The surface that the binder covers on this target, a DUF1048 domain-containing protein from the Terrabacteria group, is made of helices and an adjoining loop. It mixes aromatic and aliphatic side chains with lysines and arginines. The binder is a 79-residue minibinder that meets it mainly through its third and fourth helices.

Target sequence: MGLMADKQAWRAHVAAVHDLPRDYEVVYLEIQKYVFKVGPVAADGQEKLLAELLQLFQDGAERQADVLDVTGHDVAAFADELIAGVGGVTLMDRYLAE

Starting binder: SLNDLLFKIEVGGKVFRVSMSEDELFEILKKMSWDDVVEANRLASEAFAKTKSPIIRQFLQNLGGAVHRAMQKAAPEPD

Structure prediction before any mutation:
């Protein structure tokens, strides 16, 4: 059962995002917005991506790493790599595949 | 030319049309059940993977943004 399976699962996930340090929370939310607009091929890929992103950021925050050390300085490139990793297709990938 | 393609997404008895703005799509989605919102997201993601039309892709991105807003509205506010 994924984080979009019911409203309570989604609310629990978002609550955990809000518990992140502010810098992590901001970057997470920008990636989340990006994922919905360019998204993986299937909704369960989005669920897996967002769950793994939250875990990665929680781990980074726990070791007091800067969020940009976790993502790299090009956050959009990082997001594209996450999308590709779950079998998704980025906007650039679709455009160039023509 | 693909400019004459008529495309829409139908879910929960509602029709989402290419001509609708993200704000208009959100106004429809915010009144729908959670399951219908998630289904709209699934259909949008599926169609986005299959289409090459820039106009349809822009609509699907707008729909994805509206779904995001509807789902965020269901979530708790930040601390």
């Amino acid at each position: 059962m994924g984080l979009m399976a019911d409203k309570q699962a989604w609310r629990a996930h978002v609550a955990a995002v809000h518990d992140l340090p502010r810098d992590y929370e901001v970057v997470y939310l920008e990636i989340q917005k990006y994922v919905f607009k360019v998204g993986p091929v299937a909704a369960d890929g989005q669920e897996k991506l967002l769950a793994e992103l939250l875990q990665l950021f929680q781990d980074g925050a726990e070791r007091q790493a800067d969020v940009l050390d976790v993502t790299g300085h090009d956050v959009a490139a990082f997001a594209d790599e996450l999308i590709a990793g779950v079998g998704g297709v980025t906007l650039m990938d679709r455009y160039l595949a023509e | 030319s693909l400019n004459d393609l008529l495309f829409k997404i139908e879910v929960g008895g509602k029709v989402f049309r290419v001509s609708m703005s993200e704000d208009e799509l959100f106004e429809i989605l915010k009144k729908m059940s959670w399951d219908d919102v998630v289904e709209a997201n699934r259909l949008a993601s599926e169609a986005f993977a299959k289409t090459k039309s820039p106009i349809i892709r822009q609509f699907l991105q707008n729909l994805g943004g509206a779904v995001h807003r509807a789902m965020q509205k269901a979530a708790p506010e930040p601390d």

All structures and outcomes here are predictions from a structural model, plausible but untested by experiment. Each design is made from, and compared with, the best one so far, called the reference. Edits made together share one outcome, so the explanations are inferences.

The first design combines M71E, E77R and P78A. Binder M71 lies against target M4, W10 and F36, with a backbone hydrogen bond to W10, while P78 rests on target H18 and E77 grazes it. For this variant, the predicted affinity declines sharply. The model cannot place the binder reliably. A likely cause is the carboxylate at 71, which is costly to bury among nonpolar side chains.

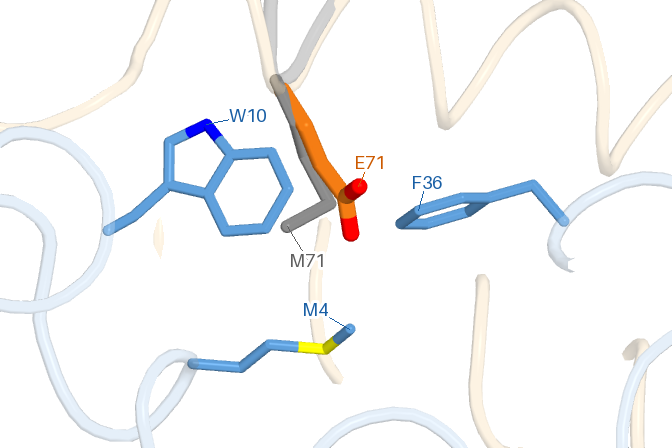
M71E beside target M4, W10 and F36, laid onto the earlier pose, with the old side chain gray, the new one orange and target residues blue. These views use one predicted model apiece and draw its polar contacts as dashes; the text follows the consensus of the predictions, so the two can differ.

The next design carries K52I and R57N. Binder K52 brushes target R94, and R57 lies against that arginine despite their like charges. The pair greatly weakens predicted binding to the target. No dependable pose emerges, and the contacts do not explain why, since removing repulsion might have been expected to help.

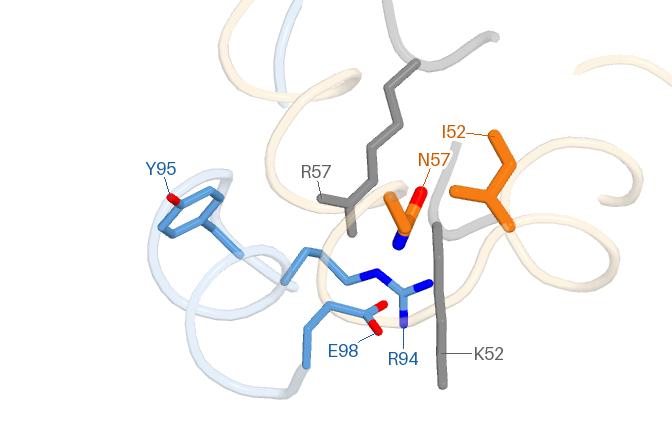
R57N and K52I near target R94, Y95 and E98, laid onto the earlier pose.

R57M changes the same arginine, along with S45A, whose serine lightly touches target P40, V41 and Q46. With these edits, the binder is predicted to bind much worse. Its placement is again uncertain. Both substitutions at 57 remove a positive charge, which may matter, but neither is tested alone.

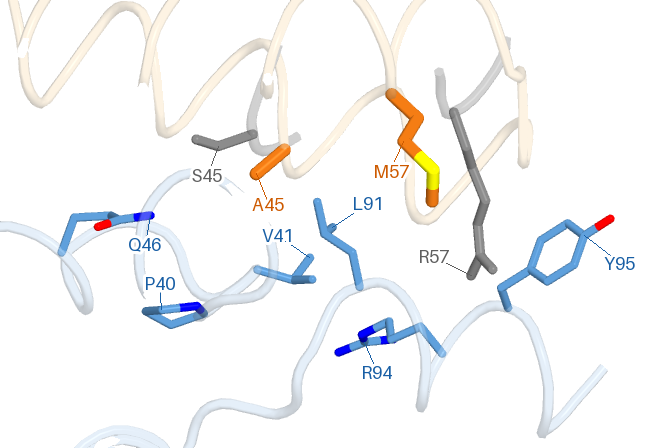
S45A and R57M with target P40, V41, Q46, L91, R94 and Y95.

Now consider F48L, H68G and D79L. Binder H68 hydrogen-bonds to target Q32 and sits against Q32, K33 and F36; F48 skims target V38, and D79 has no lasting partner. For this variant, the computed affinity declines. L48 meets target P40 and L79 stays free, but G68 keeps only a faint contact with target F36. Glycine gives up both the packing and the hydrogen bond, and it favors helices poorly, making it the likeliest cause.

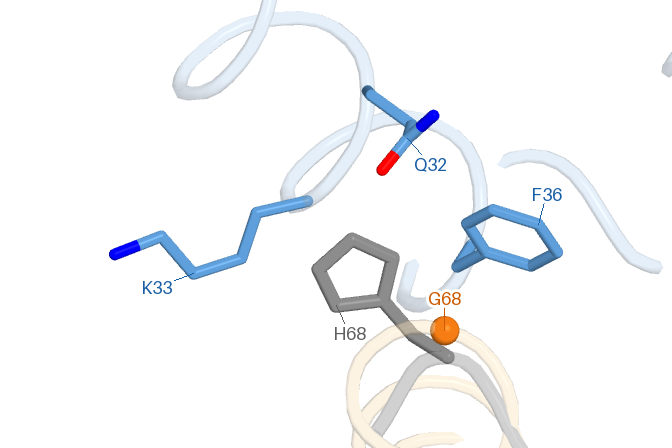
H68G beside target Q32, K33 and F36.

In the design with N41K, R42E and E77D, the original N41 contacts target F36 and hydrogen-bonds to target Q46, R42 leans on target A43, and E77 grazes target H18. These edits weaken predicted binding. K41 and E42 keep the old contacts, K41 adds target M4, and D77 brushes target R11. Binder Q72 gains a hydrogen bond to target Q32, but W34 leaves target D6 and P78 leaves target H18. This mixed exchange points to no clear cause.

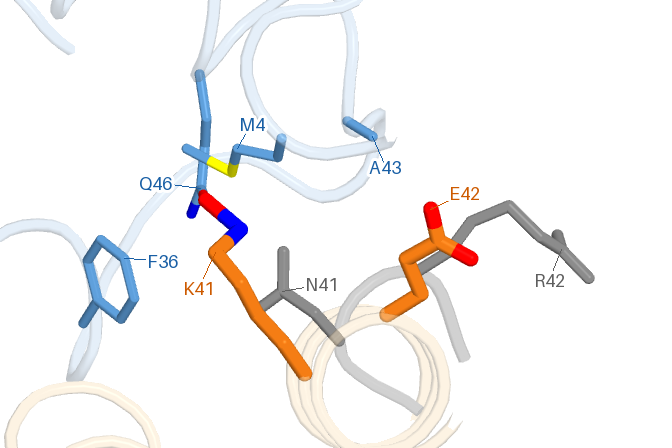
N41K and R42E with target M4, F36, A43 and Q46.

Next come K52E and Q72M. Binder K52 is at the fringe of target R94, and Q72 makes only glancing contact with target W10, V14, L29 and Q32. With this pair, the binder ends up binding much better in the model, and both edits enter the reference. M72 settles against target V14, while E52 has no regular partner. Methionine probably suits this largely nonpolar patch better than an amide does, though removing a positive charge near target R94 may also contribute.

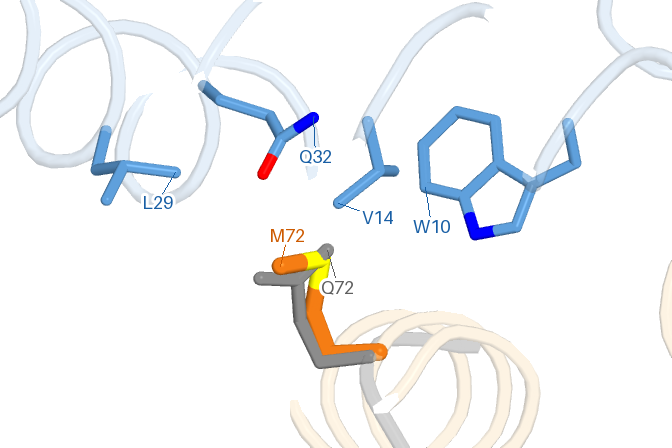
Q72M among target W10, V14, L29 and Q32.

E22Y, W34Y and M72Q follow. In the reference, E22 forms a salt bridge with target K37, and M72 contacts target V14. Binder W34 covers target M4, D6, K7 and W10 and hydrogen-bonds to the backbone of M4. For this variant, the predicted affinity falls steeply. The model finds no convincing arrangement. Tyrosine may not reproduce the broad face of the indole, but the salt bridge and methionine disappear at the same time.

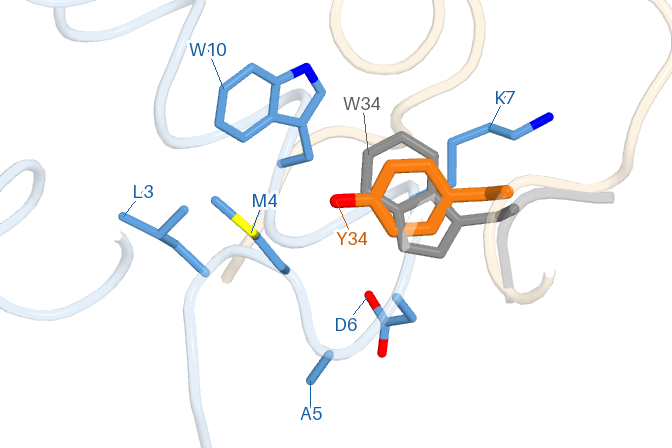
W34Y beside target L3, M4, A5, D6, K7 and W10, laid onto the earlier pose.

Another design joins E22Y to G64D and A75K. Besides the E22 salt bridge, this alters G64, just within reach of target F36, and A75, which sits against target R11 and V14. The combination greatly weakens computed binding. The pose becomes unreliable. Lysine at 75 may crowd a close approach and repel target R11, although the other edits could share the blame.

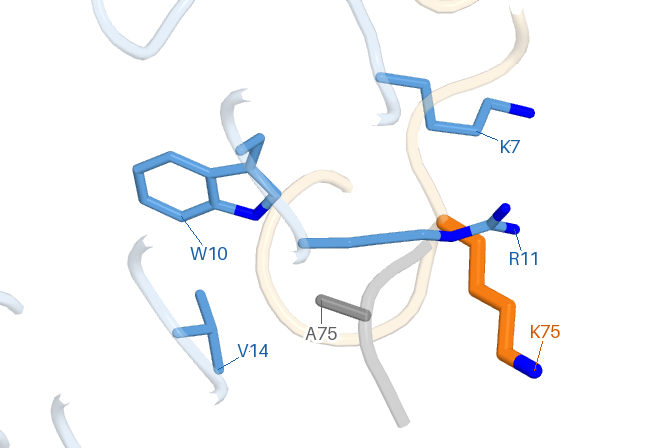
A75K near target K7, W10, R11 and V14, laid onto the earlier pose.

Take E22N, R42L and F48L, where E22 pairs with target K37, R42 contacts target A43 and F48 skims target P40. With these, the binder is expected to bind about as well as before, and the reference stays. N22 loses the salt bridge, L42 meets target A42 and A43, and the L48 backbone hydrogen-bonds to target R94. Either the salt bridge is dispensable or the gains offset it.

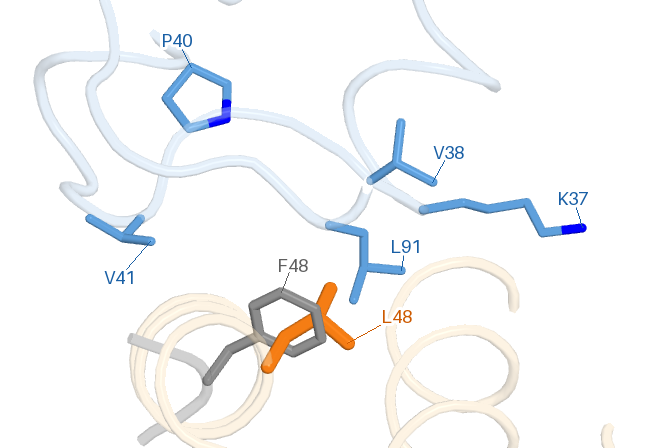
F48L with target K37, V38, P40, V41 and L91.

W34L, F48M and H68Y replace the tryptophan over target M4, D6, K7 and W10, the phenylalanine near target P40, and the histidine bonded to target Q32. For this variant, the modelled affinity drops sharply. L34 retains only target K7, M48 brushes target K37, and binder A74 slips off target K7. Y68 preserves the packing but not the hydrogen bond. Reduced coverage at 34 and the missing bond at 68 are both plausible causes.

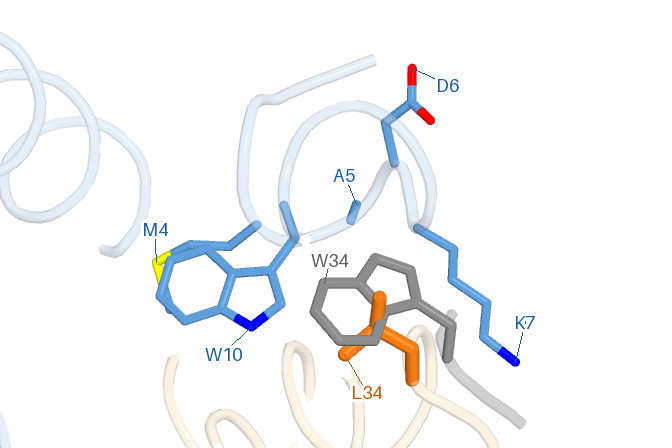
W34L beside target M4, A5, D6, K7 and W10.

G64N and H68F alter two neighbors of target F36, the glycine that just reaches it and the histidine that also engages target Q32 and K33. Together they greatly weaken predicted binding. N64 adds nothing, and F68 packs as histidine did without its hydrogen bond. Binder W34 loses target M4, and N41 loses target F36 and Q46. With the glycine and tyrosine variants, this suggests that position 68 needs a compact ring able to hydrogen-bond to target Q32.

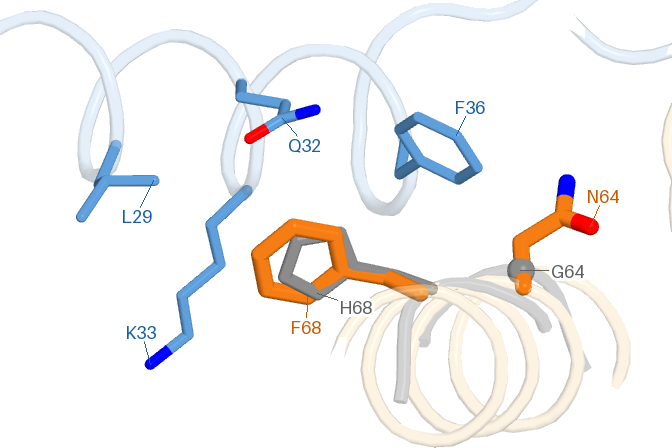
H68F and G64N with target L29, Q32, K33 and F36.

V67T and M72V change the binder residues lying against target F36 and V14, respectively. Here the binder ends up binding much worse in the prediction. T67 only grazes target F36, and V72 only grazes target W10 and Q32. Binder W34, A74 and A75 also lose packing against target M4, K7 and R11, in that order. A more polar residue at 67 and a shorter one at 72, both poor helix formers, probably loosen the fit.

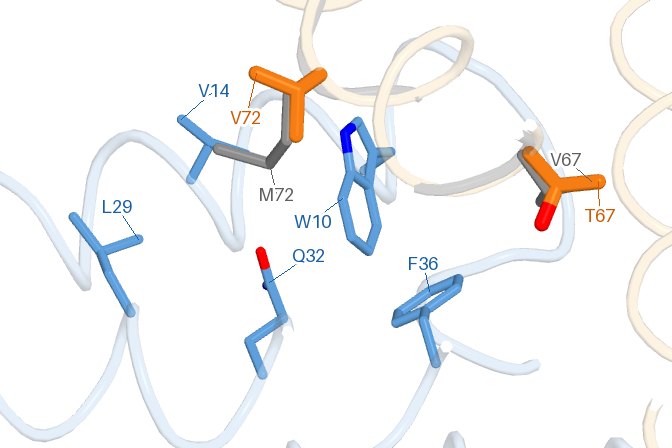
M72V and V67T with target W10, V14, L29, Q32 and F36.

Consider M71A, M72R and E77M. Binder M71 sits among target M4, W10 and F36, M72 contacts target V14, and E77 now rests on target H18. For this variant, the computed affinity declines steeply. No trustworthy pose remains. Alanine likely leaves a cavity, while arginine brings charge to a nonpolar patch.

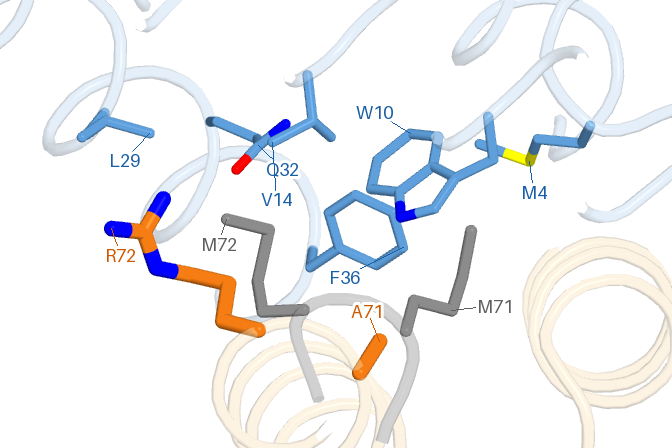
M71A and M72R with target M4, W10, V14, L29, Q32 and F36, laid onto the earlier pose.

E22Q, D35E and F48N replace the salt bridge partner of target K37 and two residues in light contact with target A5 and P40. These edits leave predicted binding essentially unchanged, so the reference stands. Q22 and E35 have no steady partners, but N48 hydrogen-bonds to target R94 and the backbone of target K37 and V38. Binder R57 meets target R94, while A74 leaves target K7. New hydrogen bonds may simply balance the losses and the cost of displacing water.

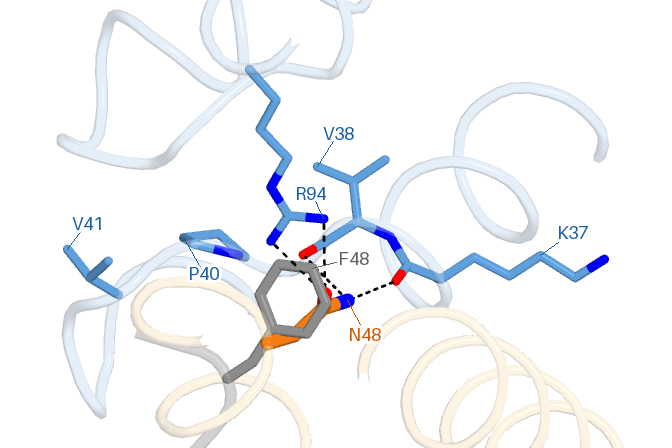
F48N with target K37, V38, P40, V41 and R94.

F48L appears again, with R69D. Binder F48 skims target P40, and R69 has no consistent contact. With this pair, the binder is predicted to bind better, and both edits are carried forward. L48 lies against target V38, and D69 forms a salt bridge with target K33. Binder E22 also pairs with that lysine, D79 pairs with target K7, and a backbone hydrogen bond to target R11 passes from A74 to A75. Binder R42 and A74 lose packing. Charge complementarity is an attractive explanation, though R69D is never tested alone.

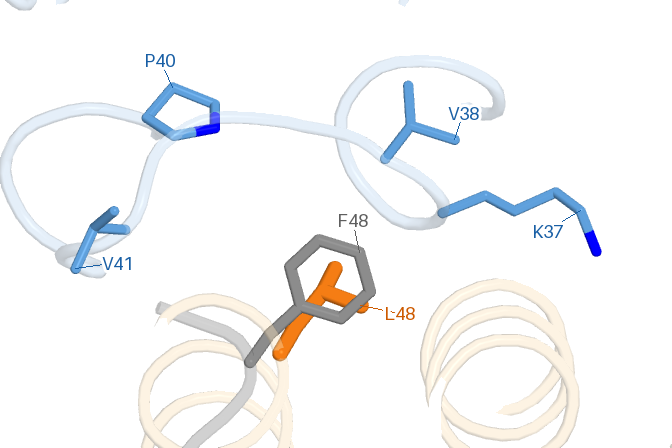
F48L beside target K37, V38, P40 and V41.

L48W and D69E then alter those contacts with target V38 and K33. For this variant, the predicted affinity falls sharply. W48 lies over target G39 and P40, and neither E69 nor E22 bridges to target K33. Binder R42 and S45 gain contacts along target V41 to A43, but N41 loses target F36 and A49 loses target V41. The bulky ring may shift the helix, and keeping the charge at 69 does not preserve its salt bridge here.

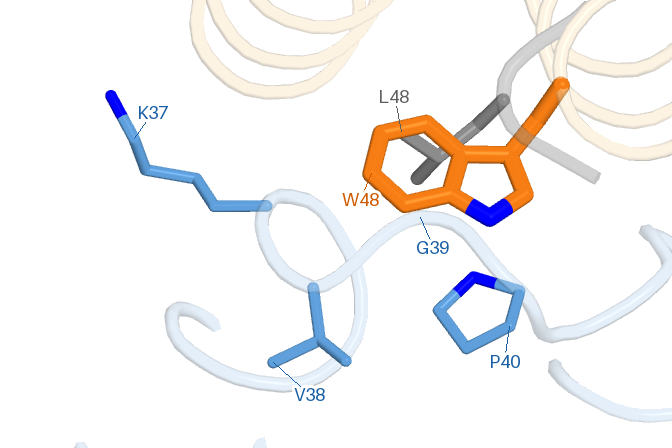
L48W with target K37, V38, G39 and P40.

A74R and A75D replace two binder alanines. A74 brushes target K7, while A75 sits against target R11 and V14, with a backbone hydrogen bond to R11. The pair greatly weakens modelled binding. R74 finds no partner, and D75 trades the old contacts for a salt bridge with target R11. Binder M72 gains target W10, and P76 gains target K7 and R11. Since lysine at 75 also accompanies a large loss, small size may matter more there than charge.

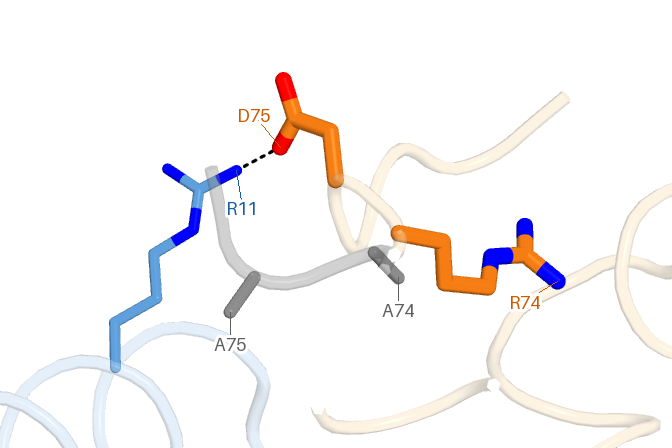
A75D and A74R near target R11, with the old binder laid onto the new pose.

Now take N41Q, R57K and G64R. Binder N41 contacts target F36 and Q46, R57 has no steady partner, and G64 grazes target F36 and K37. With these edits, the binder ends up binding better in the model, and all three are kept. R64 lies along target F36 and K37 and hydrogen-bonds to the backbone of target F36, K37, G39 and P40. Q41 moves to target M4, and K57 stays free. Binder S45 and L48 now meet target V41, L48 leaves target V38, and V67 leaves target F36. Arginine probably caps exposed carbonyls at the end of the target helix, with a reach that aspartate and asparagine lack, though its contribution is not isolated.

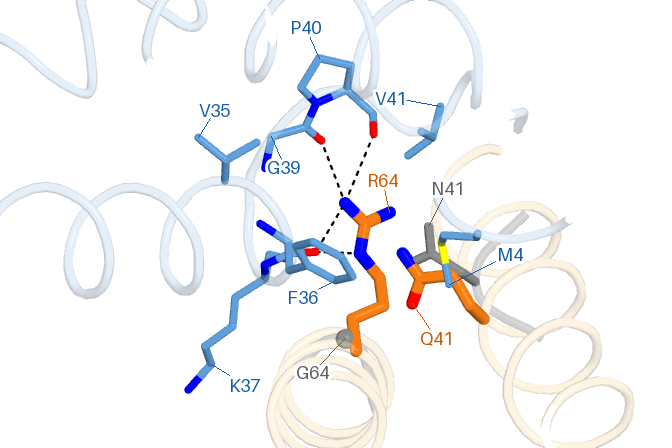
G64R and N41Q with target M4, V35, F36, K37, G39, P40 and V41.

This design is the best overall, with a confidently modelled interface and predicted binding far better than at the start. It carries N41Q, F48L, K52E, R57K, G64R, R69D and Q72M.

Final binder: SLNDLLFKIEVGGKVFRVSMSEDELFEILKKMSWDDVVEAQRLASEALAKTESPIIKQFLQNLRGAVHDAMMKAAPEPD

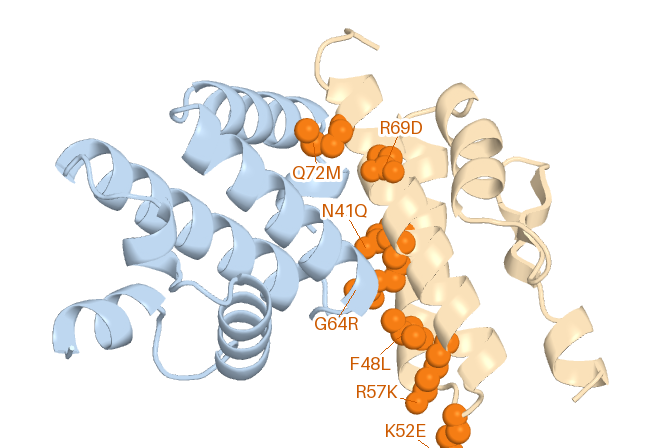
The final complex, with the target pale blue, the binder pale orange and side chains that differ from the start as orange spheres.

The predictions favor a binder that covers the nonpolar patch formed by target M4, W10, V14, L29 and F36. On the binder, this means a broad tryptophan at 34, long, flexible methionines at 71 and 72, and a small alanine at 75. Around that core, they favor histidine at 68 for target Q32, aspartate at 69 for target K33, and arginine at 64 for the target backbone from F36 to P40. Leucine at 48 suits the loop around target V41. Binder positions 22 and 48 allow some variation, including amides. The changes to avoid, all judged in combination with others, are charged or shorter residues at 71 and 72, a smaller side chain at 34, loss of the hydrogen bond at 68, tryptophan at 48, and larger, charged replacements for the alanines at 74 and 75.